# Nanobody mutations at the interface with a bacterial helix-turn-helix transcriptional regulator

Target sequence: MFFLDAVQEKRITAIFQYMLEEMQSDYLYKYDLLRNYLQLLVHEALKITPHTISIRQQNAAERITANFFERMEREFPIDSPGRQLALRAAGDYAQALAVHVNHLNHAVREVTGKSTSTHIADRILQEAKALLRHTDWPVATIANCLGFESSNYFSGFFKKQTGHAPRHVRTHVL

Starting nanobody, numbered sequentially along the chain: QVQLVESGGGLVQAGGSLRLSCAASGSISSNYYMGWYRQAPGKQRELVAAINFIDYEFYADSVKGRFTLSRDNAKNTVYLQMNSLKPEDTAVYYCNVKSRGDYWGQGTQVTVSS

The two are predicted to dock like this:
Amino acid sequence: MFFLDAVQEKRITAIFQYMLEEMQSDYLYKYDLLRNYLQLLVHEALKITPHTISIRQQNAAERITANFFERMEREFPIDSPGRQLALRAAGDYAQALAVHVNHLNHAVREVTGKSTSTHIADRILQEAKALLRHTDWPVATIANCLGFESSNYFSGFFKKQTGHAPRHVRTHVL
Amino acid sequence: QVQLVESGGGLVQAGGSLRLSCAASGSISSNYYMGWYRQAPGKQRELVAAINFIDYEFYADSVKGRFTLSRDNAKNTVYLQMNSLKPEDTAVYYCNVKSRGDYWGQGTQVTVSS
């Protein structure tokens, strides 16, 4: 979403007006000139993006939250039964992002309305469904990959979140 | 290095209650897992209740509805409230914390008389 001030709006409007005038002209190289006006518009757009957005604590929290989600997605997909999550708790992500865990947790809750651990749990559930549907790995192997202490622990979590045992998802198209 | 000290065990009549606590000494910067295990004589150690890195609480079927976890992060302590105790709950109860290391307490005896 772009926010334009009055000066930026005038410049962009003027460039469009020059293009419209040139389209109606008999100038021998009018299409070269129109190309140059287009390049001016590209550069005006480049000036607007991160430089014109007012940077507030809200924008800083959005950057931290985006970095958290980007880093979390690097943990997935789990591509082999021998692999486990390298980052698990919110503190692990905070360390990887070089921020204090309280700052990460506050930013994520402010931007999303949910805790950091809730987001991690939601992504784990998404991966659990994918592994159950698309692999033949034992449930205990999936549980271990996703950081659960036991298959019973994982199955309890999965059933609470989905209403179904892991075996049910594996045997039914949902 | 982290040391765990369990307390709150003892002798109680069936139907009674006990509250176990597990206090961590030393620095735990990131806890992946905090769990209570128990071991009765001649049996294997079993998981009773735990909370993990996504704040999901697990309870063994034999204790669901009777046992409740809680924690006080300021005191670095986890509690196990045990209600409606049965003779079958008699065991040594161990606290386990997993973070970058795997730490165990020395255990506290819980004895439930019929």
């Amino acid at each position: 979403m772009f926010f334009l001030d009055a000066v930026q709006e005038k410049r962009i409007t003027a460039i469009f007006q020059y293009m419209l005038e040139e389209m109606q002209s008999d100038y021998l190289y009018k299409y070269d000139l129109l190309r140059n006006y287009l390049q001016l518009l590209v550069h005006e757009a480049l000036k607007i993006t991160p430089h014109t957005i007012s940077i507030r604590q809200q924008n800083a929290a959005e950057r931290i939250t985006a970095n958290f989600f980007e880093r979390m997605e690097r943990e997935f997909p789990i591509d082999s039964p021998g692999r486990q999550l390298a980052l698990r708790a919110a503190g692990d992500y905070a360390q990887a992002l070089a921020v204090h865990v309280n700052h990460l947790n506050h930013a994520v809750r402010e931007v999303t309305g949910k805790s950091t651990s809730t987001h991690i749990a939601d992504r784990i559930l998404q991966e659990a469904k994918a592994l159950l549907r698309h692999t033949d790995w034992p449930v205990a192997t999936i549980a271990n990959c996703l950081g659960f202490e036991s298959s019973n622990y994982f199955s309890g979590f999965f059933k609470k979140q989905t209403g179904h045992a892991p075996r049910h998802v594996r045997t039914h198209v949902l | 290095q982290v040391q765990l000290v369990e307390s709150g065990g003892g002798l109680v009549q069936a139907g009674g209650s006990l509250r176990l606590s597990c206090a961590a000494s030393g620095s735990i910067s990131s806890n992946y897992y905090m769990g209570w295990y128990r071991q009765a004589p001649g049996k294997q150690r079993e998981l009773v209740a735990a909370i993990n890195f996504i704040d999901y609480e697990f309870y063994a079927d034999s204790v669901k509805g009777r046992f409740t976890l809680s924690r006080d992060n300021a005191k670095n302590t986890v509690y196990l409230q045990m209600n409606s105790l049965k003779p079958e709950d008699t065991a040594v109860y161990y606290c386990n914390v997993k973070s970058r290391g795997d730490y165990w307490g020395q255990g506290t005896q819980v004895t439930v008389s019929s």

All structures and outcomes described here were computed, and none was measured in an experiment.

## The hydrophobic patch and target E149

Round 1 tested I54N in the binder's CDR2, where the isoleucine lay against target I120, A121, F148 and F157. Once it was introduced, the predicted interaction weakened sharply, and the starting design remained the baseline. No reliable binding mode emerged, probably because a polar amide is costly to bury among nonpolar residues.

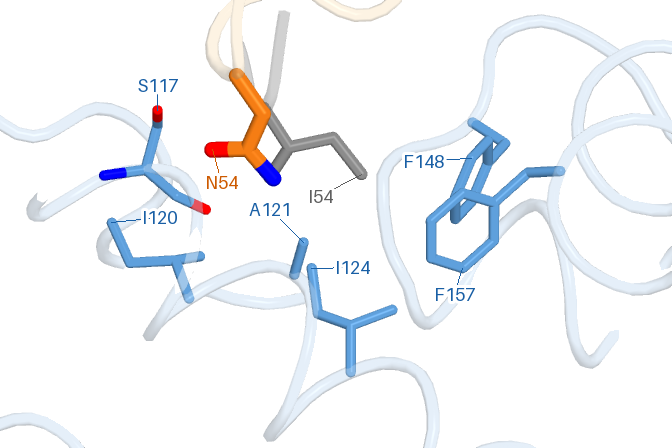
I54N overlaid on the earlier pose near target I120, A121, F148 and F157, with the old side chain gray, the new one orange and target residues blue. Dashes in these pictures mark polar contacts in a single prediction; a bond that most other predictions lack is treated as absent in the text.

Round 2 made K98Q in CDR3, replacing a lysine that formed a salt bridge with target E149. The predicted result was a large loss of binding, and the mutation was dropped. The complex could not be modelled with confidence, suggesting that this design relied on a positive charge opposite the glutamate.

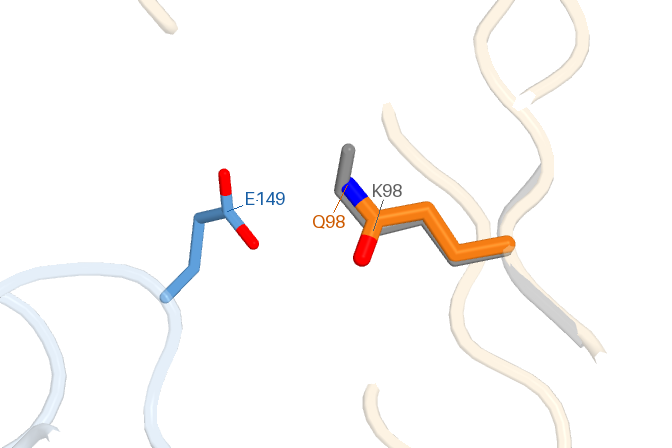
K98Q overlaid on the earlier pose beside target E149.

## Around target Y153 and D92

Round 3 introduced Y33Q in CDR1, where the tyrosine rested on target E149 and Y153. With it installed, the nanobody was predicted to be a superior binder and became the baseline. Q33 stayed against Y153 and hydrogen-bonded to E149, although binder F58 lost touch with target N152. An amide donor plausibly suited the carboxylate better than an aromatic ring did.

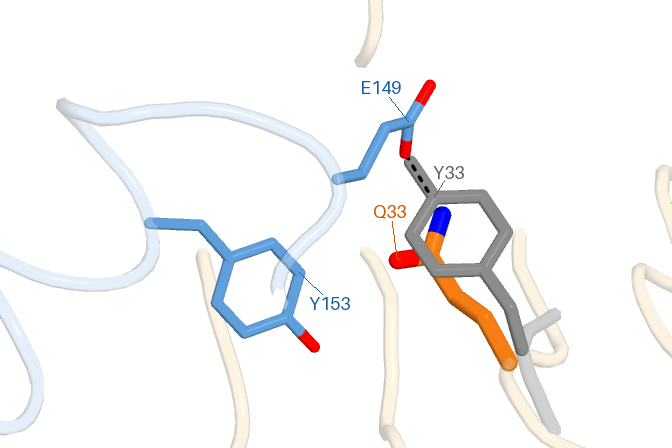
Y33Q with target E149 and Y153.

Round 4 tried Q33A, shortening the side chain that now reached target E149 and Y153. The variant was expected to grip far more loosely than the baseline, so Q33 stayed. Its placement was uncertain, consistent with a methyl group being unable to supply the glutamine's hydrogen bond or reach.

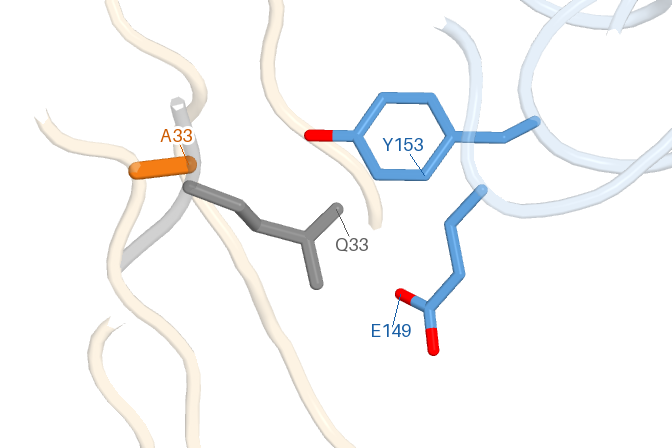
Q33A overlaid on the earlier pose near target E149 and Y153.

Round 5 made F58L in CDR2, where the phenylalanine leaned on target Y153. The modelled interaction persisted essentially unaltered, and F58 was retained. Leucine made the same contact, so this position apparently did not require an aromatic ring.

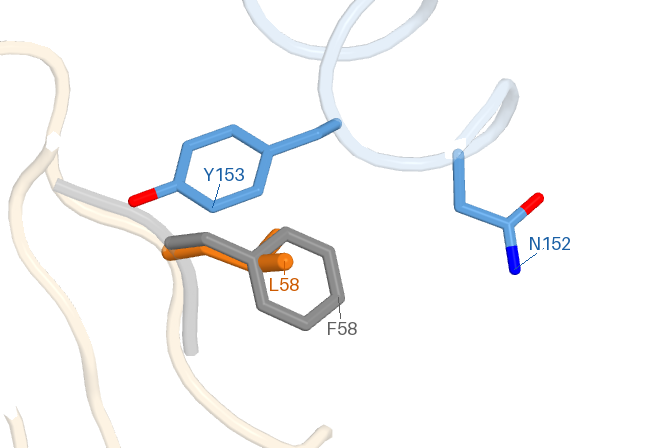
F58L with target N152 and Y153.

Round 6 tested S30F in CDR1, at a serine hydrogen-bonded to target D92. No real change in binding was predicted, and the baseline stood. F30 lay against target G91 and D92, perhaps making up in surface contact for the lost bond.

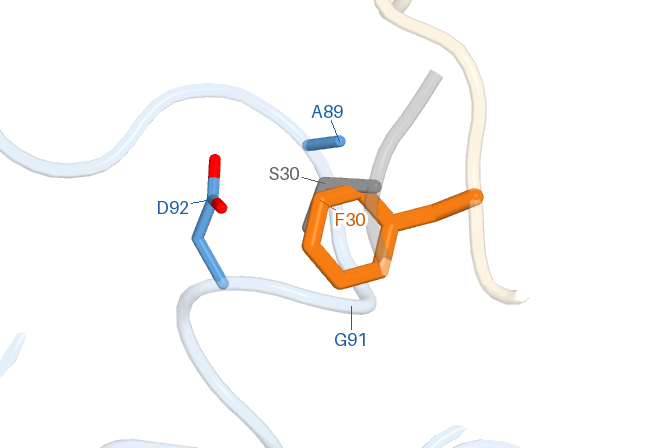
S30F with target A89, G91 and D92.

## The CDR2 core

Round 7 introduced A50F at an alanine that touched target Y153 and hydrogen-bonded to it through the binder backbone. The variant was predicted to be a markedly inferior binder and was discarded. It had no dependable pose, and such a close backbone approach probably left no room for a phenyl ring.

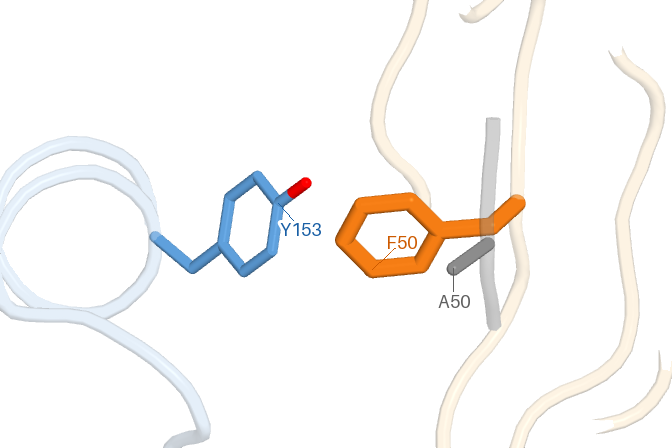
A50F overlaid on the earlier pose beside target Y153.

Round 8 tried I54L at the isoleucine seated on target I120, A121, F148 and F157. The computed grip was looser than the baseline's, and I54 was kept. Leucine preserved those contacts and added target I124, while binder F58 regained target N152. The contacts did not explain the decline, though isoleucine's branching may have fitted the patch better.

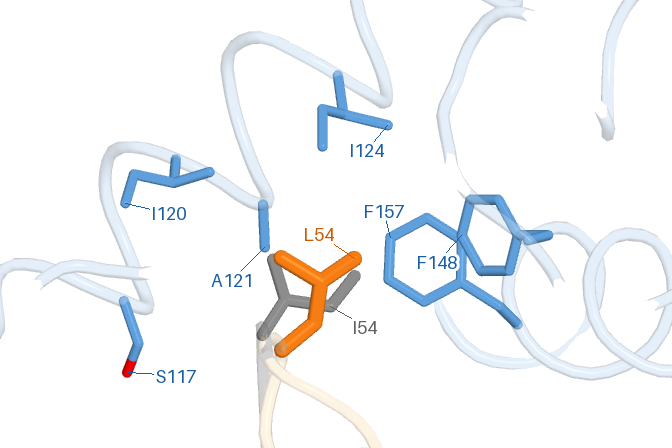
I54L with target I120, A121, I124, F148 and F157.

Round 9 made N52W, at a residue that lay against target Y153 and formed a backbone hydrogen bond to it. Once it was introduced, the predicted interaction weakened greatly, leaving the baseline in place. No credible complex was obtained, possibly because the indole was too bulky for the space beside Y153.

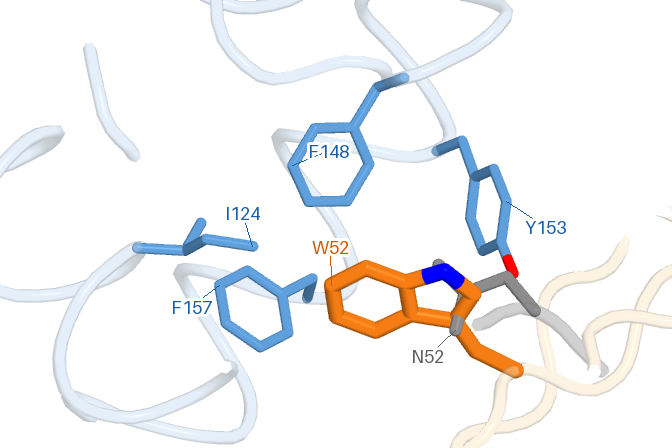
N52W overlaid on the earlier pose near target I124, F148, Y153 and F157.

Round 10 tested N52L at the same asparagine, with its packing and backbone bond to target Y153. The predicted result was a loss of binding, and N52 stayed. L52 touched target F148 and Y153 but lacked the backbone bond. Binder L47 gained contact with Y153, while binder Y56 stopped packing on it and binder F53 left target A89. Asparagine may therefore have helped hold the loop in shape.

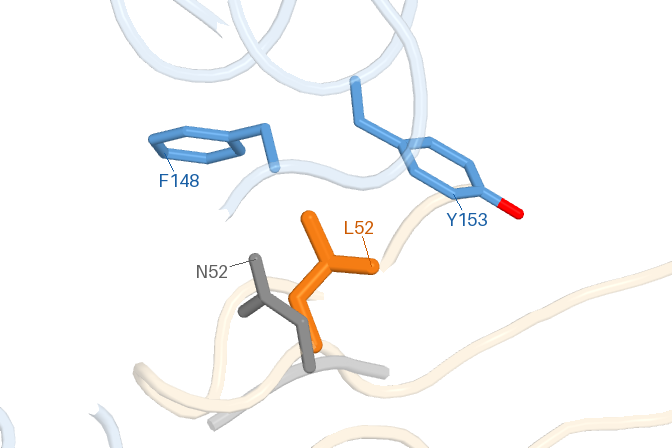
N52L with target F148 and Y153.

## The CDR1 flank

Round 11 introduced Q33G, removing the side chain that bonded to target E149 and rested on Y153. The variant was predicted to be an inferior binder and was set aside. G33 made no lasting target contact, and a new contact between binder L47 and Y153 apparently did not compensate. The contacts left unclear why glycine fared less poorly than alanine.

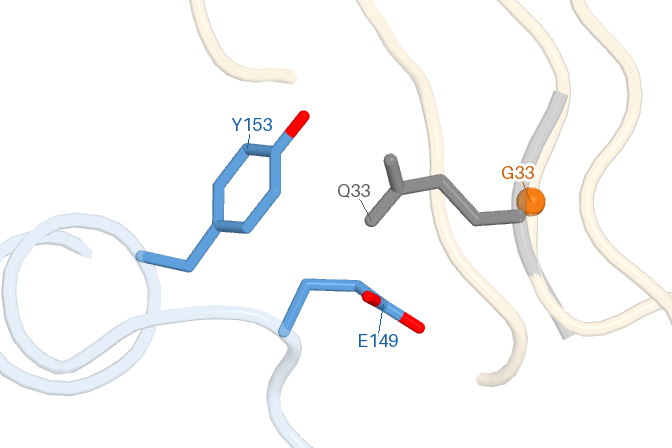
Q33G with target E149 and Y153.

Round 12 tried S29Q, at a serine that only grazed target G91. The variant was expected to grip about as tightly as the baseline, which was retained. Glutamine likewise only brushed G91, suggesting that this peripheral side chain mattered little.

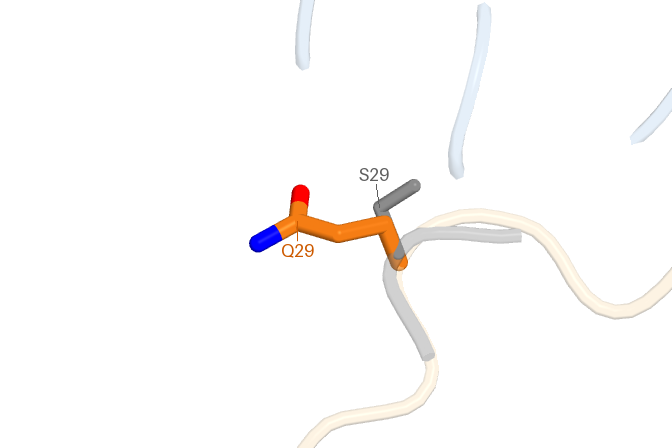
S29Q, with no target residue close enough to be drawn.

## CDR2 and its neighbouring loop

Round 13 repeated I54N, now in the Q33 background, where the isoleucine still contacted target I120, A121, F148 and F157. The predicted interaction weakened severely, and the mutation was rejected. Again no reliable pose emerged, reinforcing the inference that this patch needed a nonpolar partner.

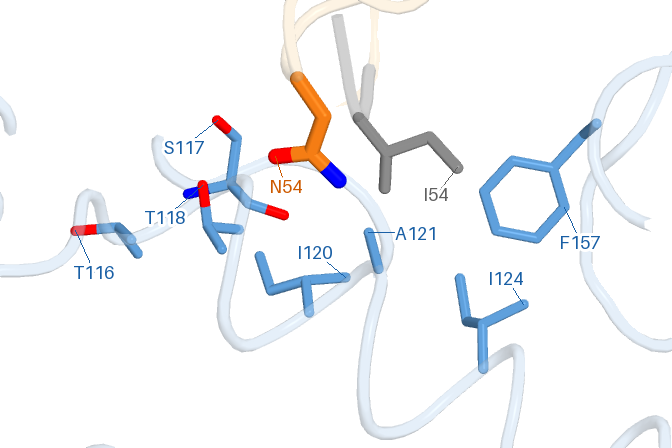
I54N overlaid on the earlier pose near target S117, I120, A121, I124 and F157.

Round 14 made I51W in CDR2, where the isoleucine had only marginal contact with target Y153. The predicted result was an improvement in binding, and this variant became the baseline. W51 itself still scarcely reached Y153, but binder L47 now packed on that tyrosine and binder F58 on target N152. The benefit may have been indirect, through a repositioning of neighbouring residues. Both contacts had also appeared separately in poorer variants, so neither was a sufficient explanation.

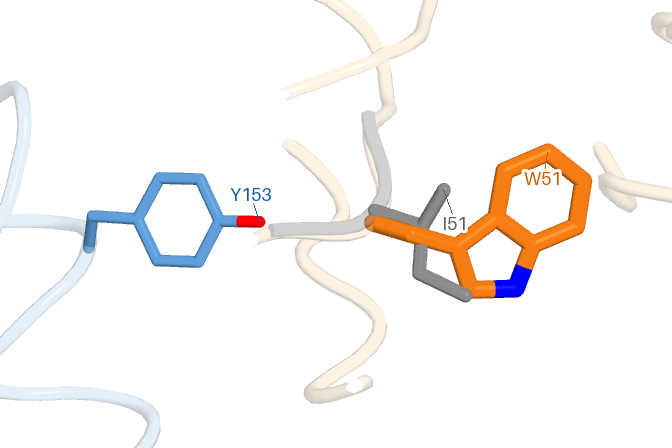
I51W with target Y153.

Round 15 tested Y56R in CDR2. The tyrosine lay against target Y153, G156, F157 and K160, hydrogen-bonded to the backbone of G156 and F157, and bonded to Y153 through its own backbone. The variant was predicted to be a far inferior binder, so Y56 remained. It could not be placed confidently. Arginine probably failed to reproduce the ring's fit and may have been repelled by K160.

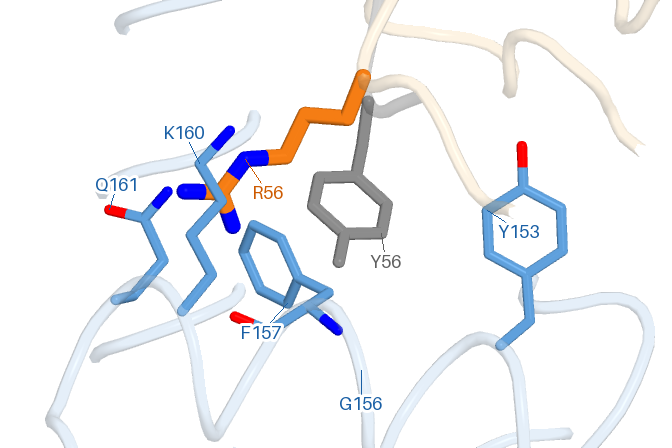
Y56R overlaid on the earlier pose near target Y153, G156, F157 and K160.

Round 16 introduced Y32W in CDR1, where the tyrosine contacted target R88, A89 and D92 and hydrogen-bonded to D92. The computed grip was tighter than the baseline's, and the mutation was carried forward. W32 kept the R88 contact and a hydrogen bond to D92. Binder framework residue Y37 gained a hydrogen bond to target E149, while binder R100 lost one to target Q95. The broader indole may have covered the arginine better while still offering a donor to the aspartate.

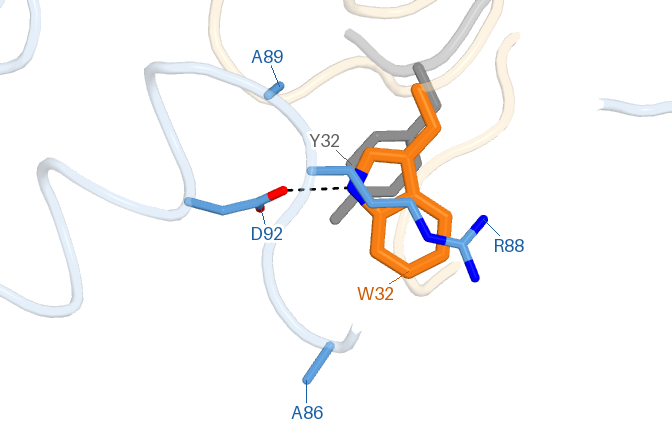
Y32W with target A86, R88, A89 and D92.

Round 17 repeated N52L with W32 and W51 present, where the asparagine still packed on target Y153 and made its backbone bond. The predicted interaction weakened drastically, and the baseline was unchanged. This time no trustworthy pose was found, again suggesting that leucine could not support the local geometry.

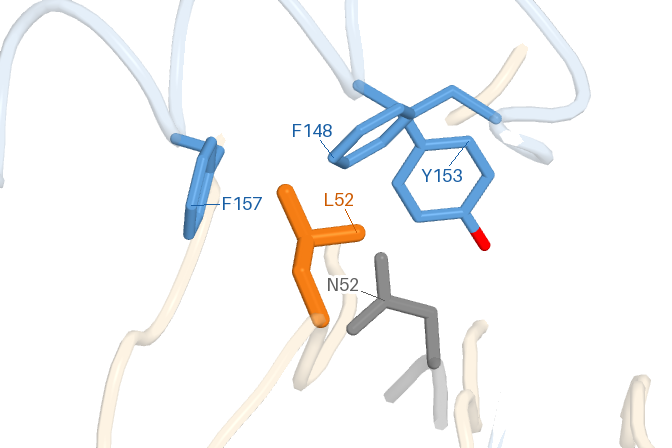
N52L overlaid on the earlier pose near target F148, Y153 and F157.

## The complex and the target's preferences

The best design combined Y32W, Y33Q and I51W. It had a confidently modelled interface and was predicted to bind far better than the starting nanobody.

Final sequence: QVQLVESGGGLVQAGGSLRLSCAASGSISSNWQMGWYRQAPGKQRELVAAWNFIDYEFYADSVKGRFTLSRDNAKNTVYLQMNSLKPEDTAVYYCNVKSRGDYWGQGTQVTVSS

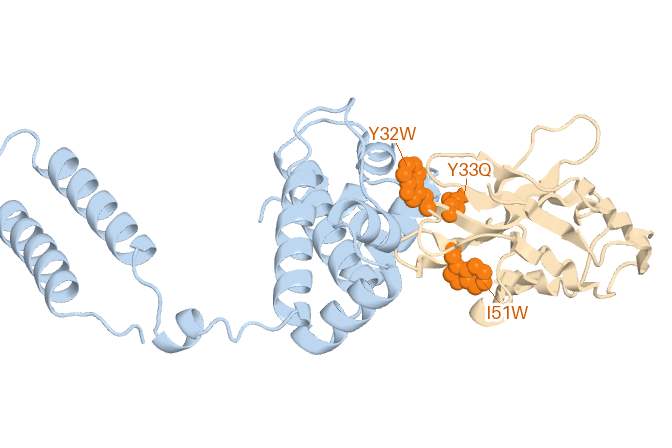
The whole final complex, with the target pale blue, the binder pale orange and side chains differing from the start shown as orange spheres.

The predictions favored an interface carried by CDR2. Binder I54 and the untested F53 covered the target's nonpolar patch around I120, A121, I124, F148 and F157, with isoleucine preferred over leucine at position 54. Target Y153 was best met by a small residue at binder position 50 and asparagine at 52, both bonding through their backbones. Binder Y56 supplied an aromatic ring and hydrogen bonds along the target helix from Y153 to K160, while position 58 accepted phenylalanine or leucine.

Around this core, the models favored tryptophan at binder position 32, against target R88 and D92, and at 51, where its effect seemed indirect. Target E149 appeared to want hydrogen-bond donors or positive charge. Binder Q33 and K98 were each preferred when tested, although neither was among the final contacts, where binder Y37 bonded to E149 instead. Binder positions 29 and 30 tolerated the substitutions tried.

The predictions argued against a polar residue at binder position 54, bulk at 50, large or hydrophobic replacements at 52, arginine at 56, truncation at 33 and loss of the charge at 98.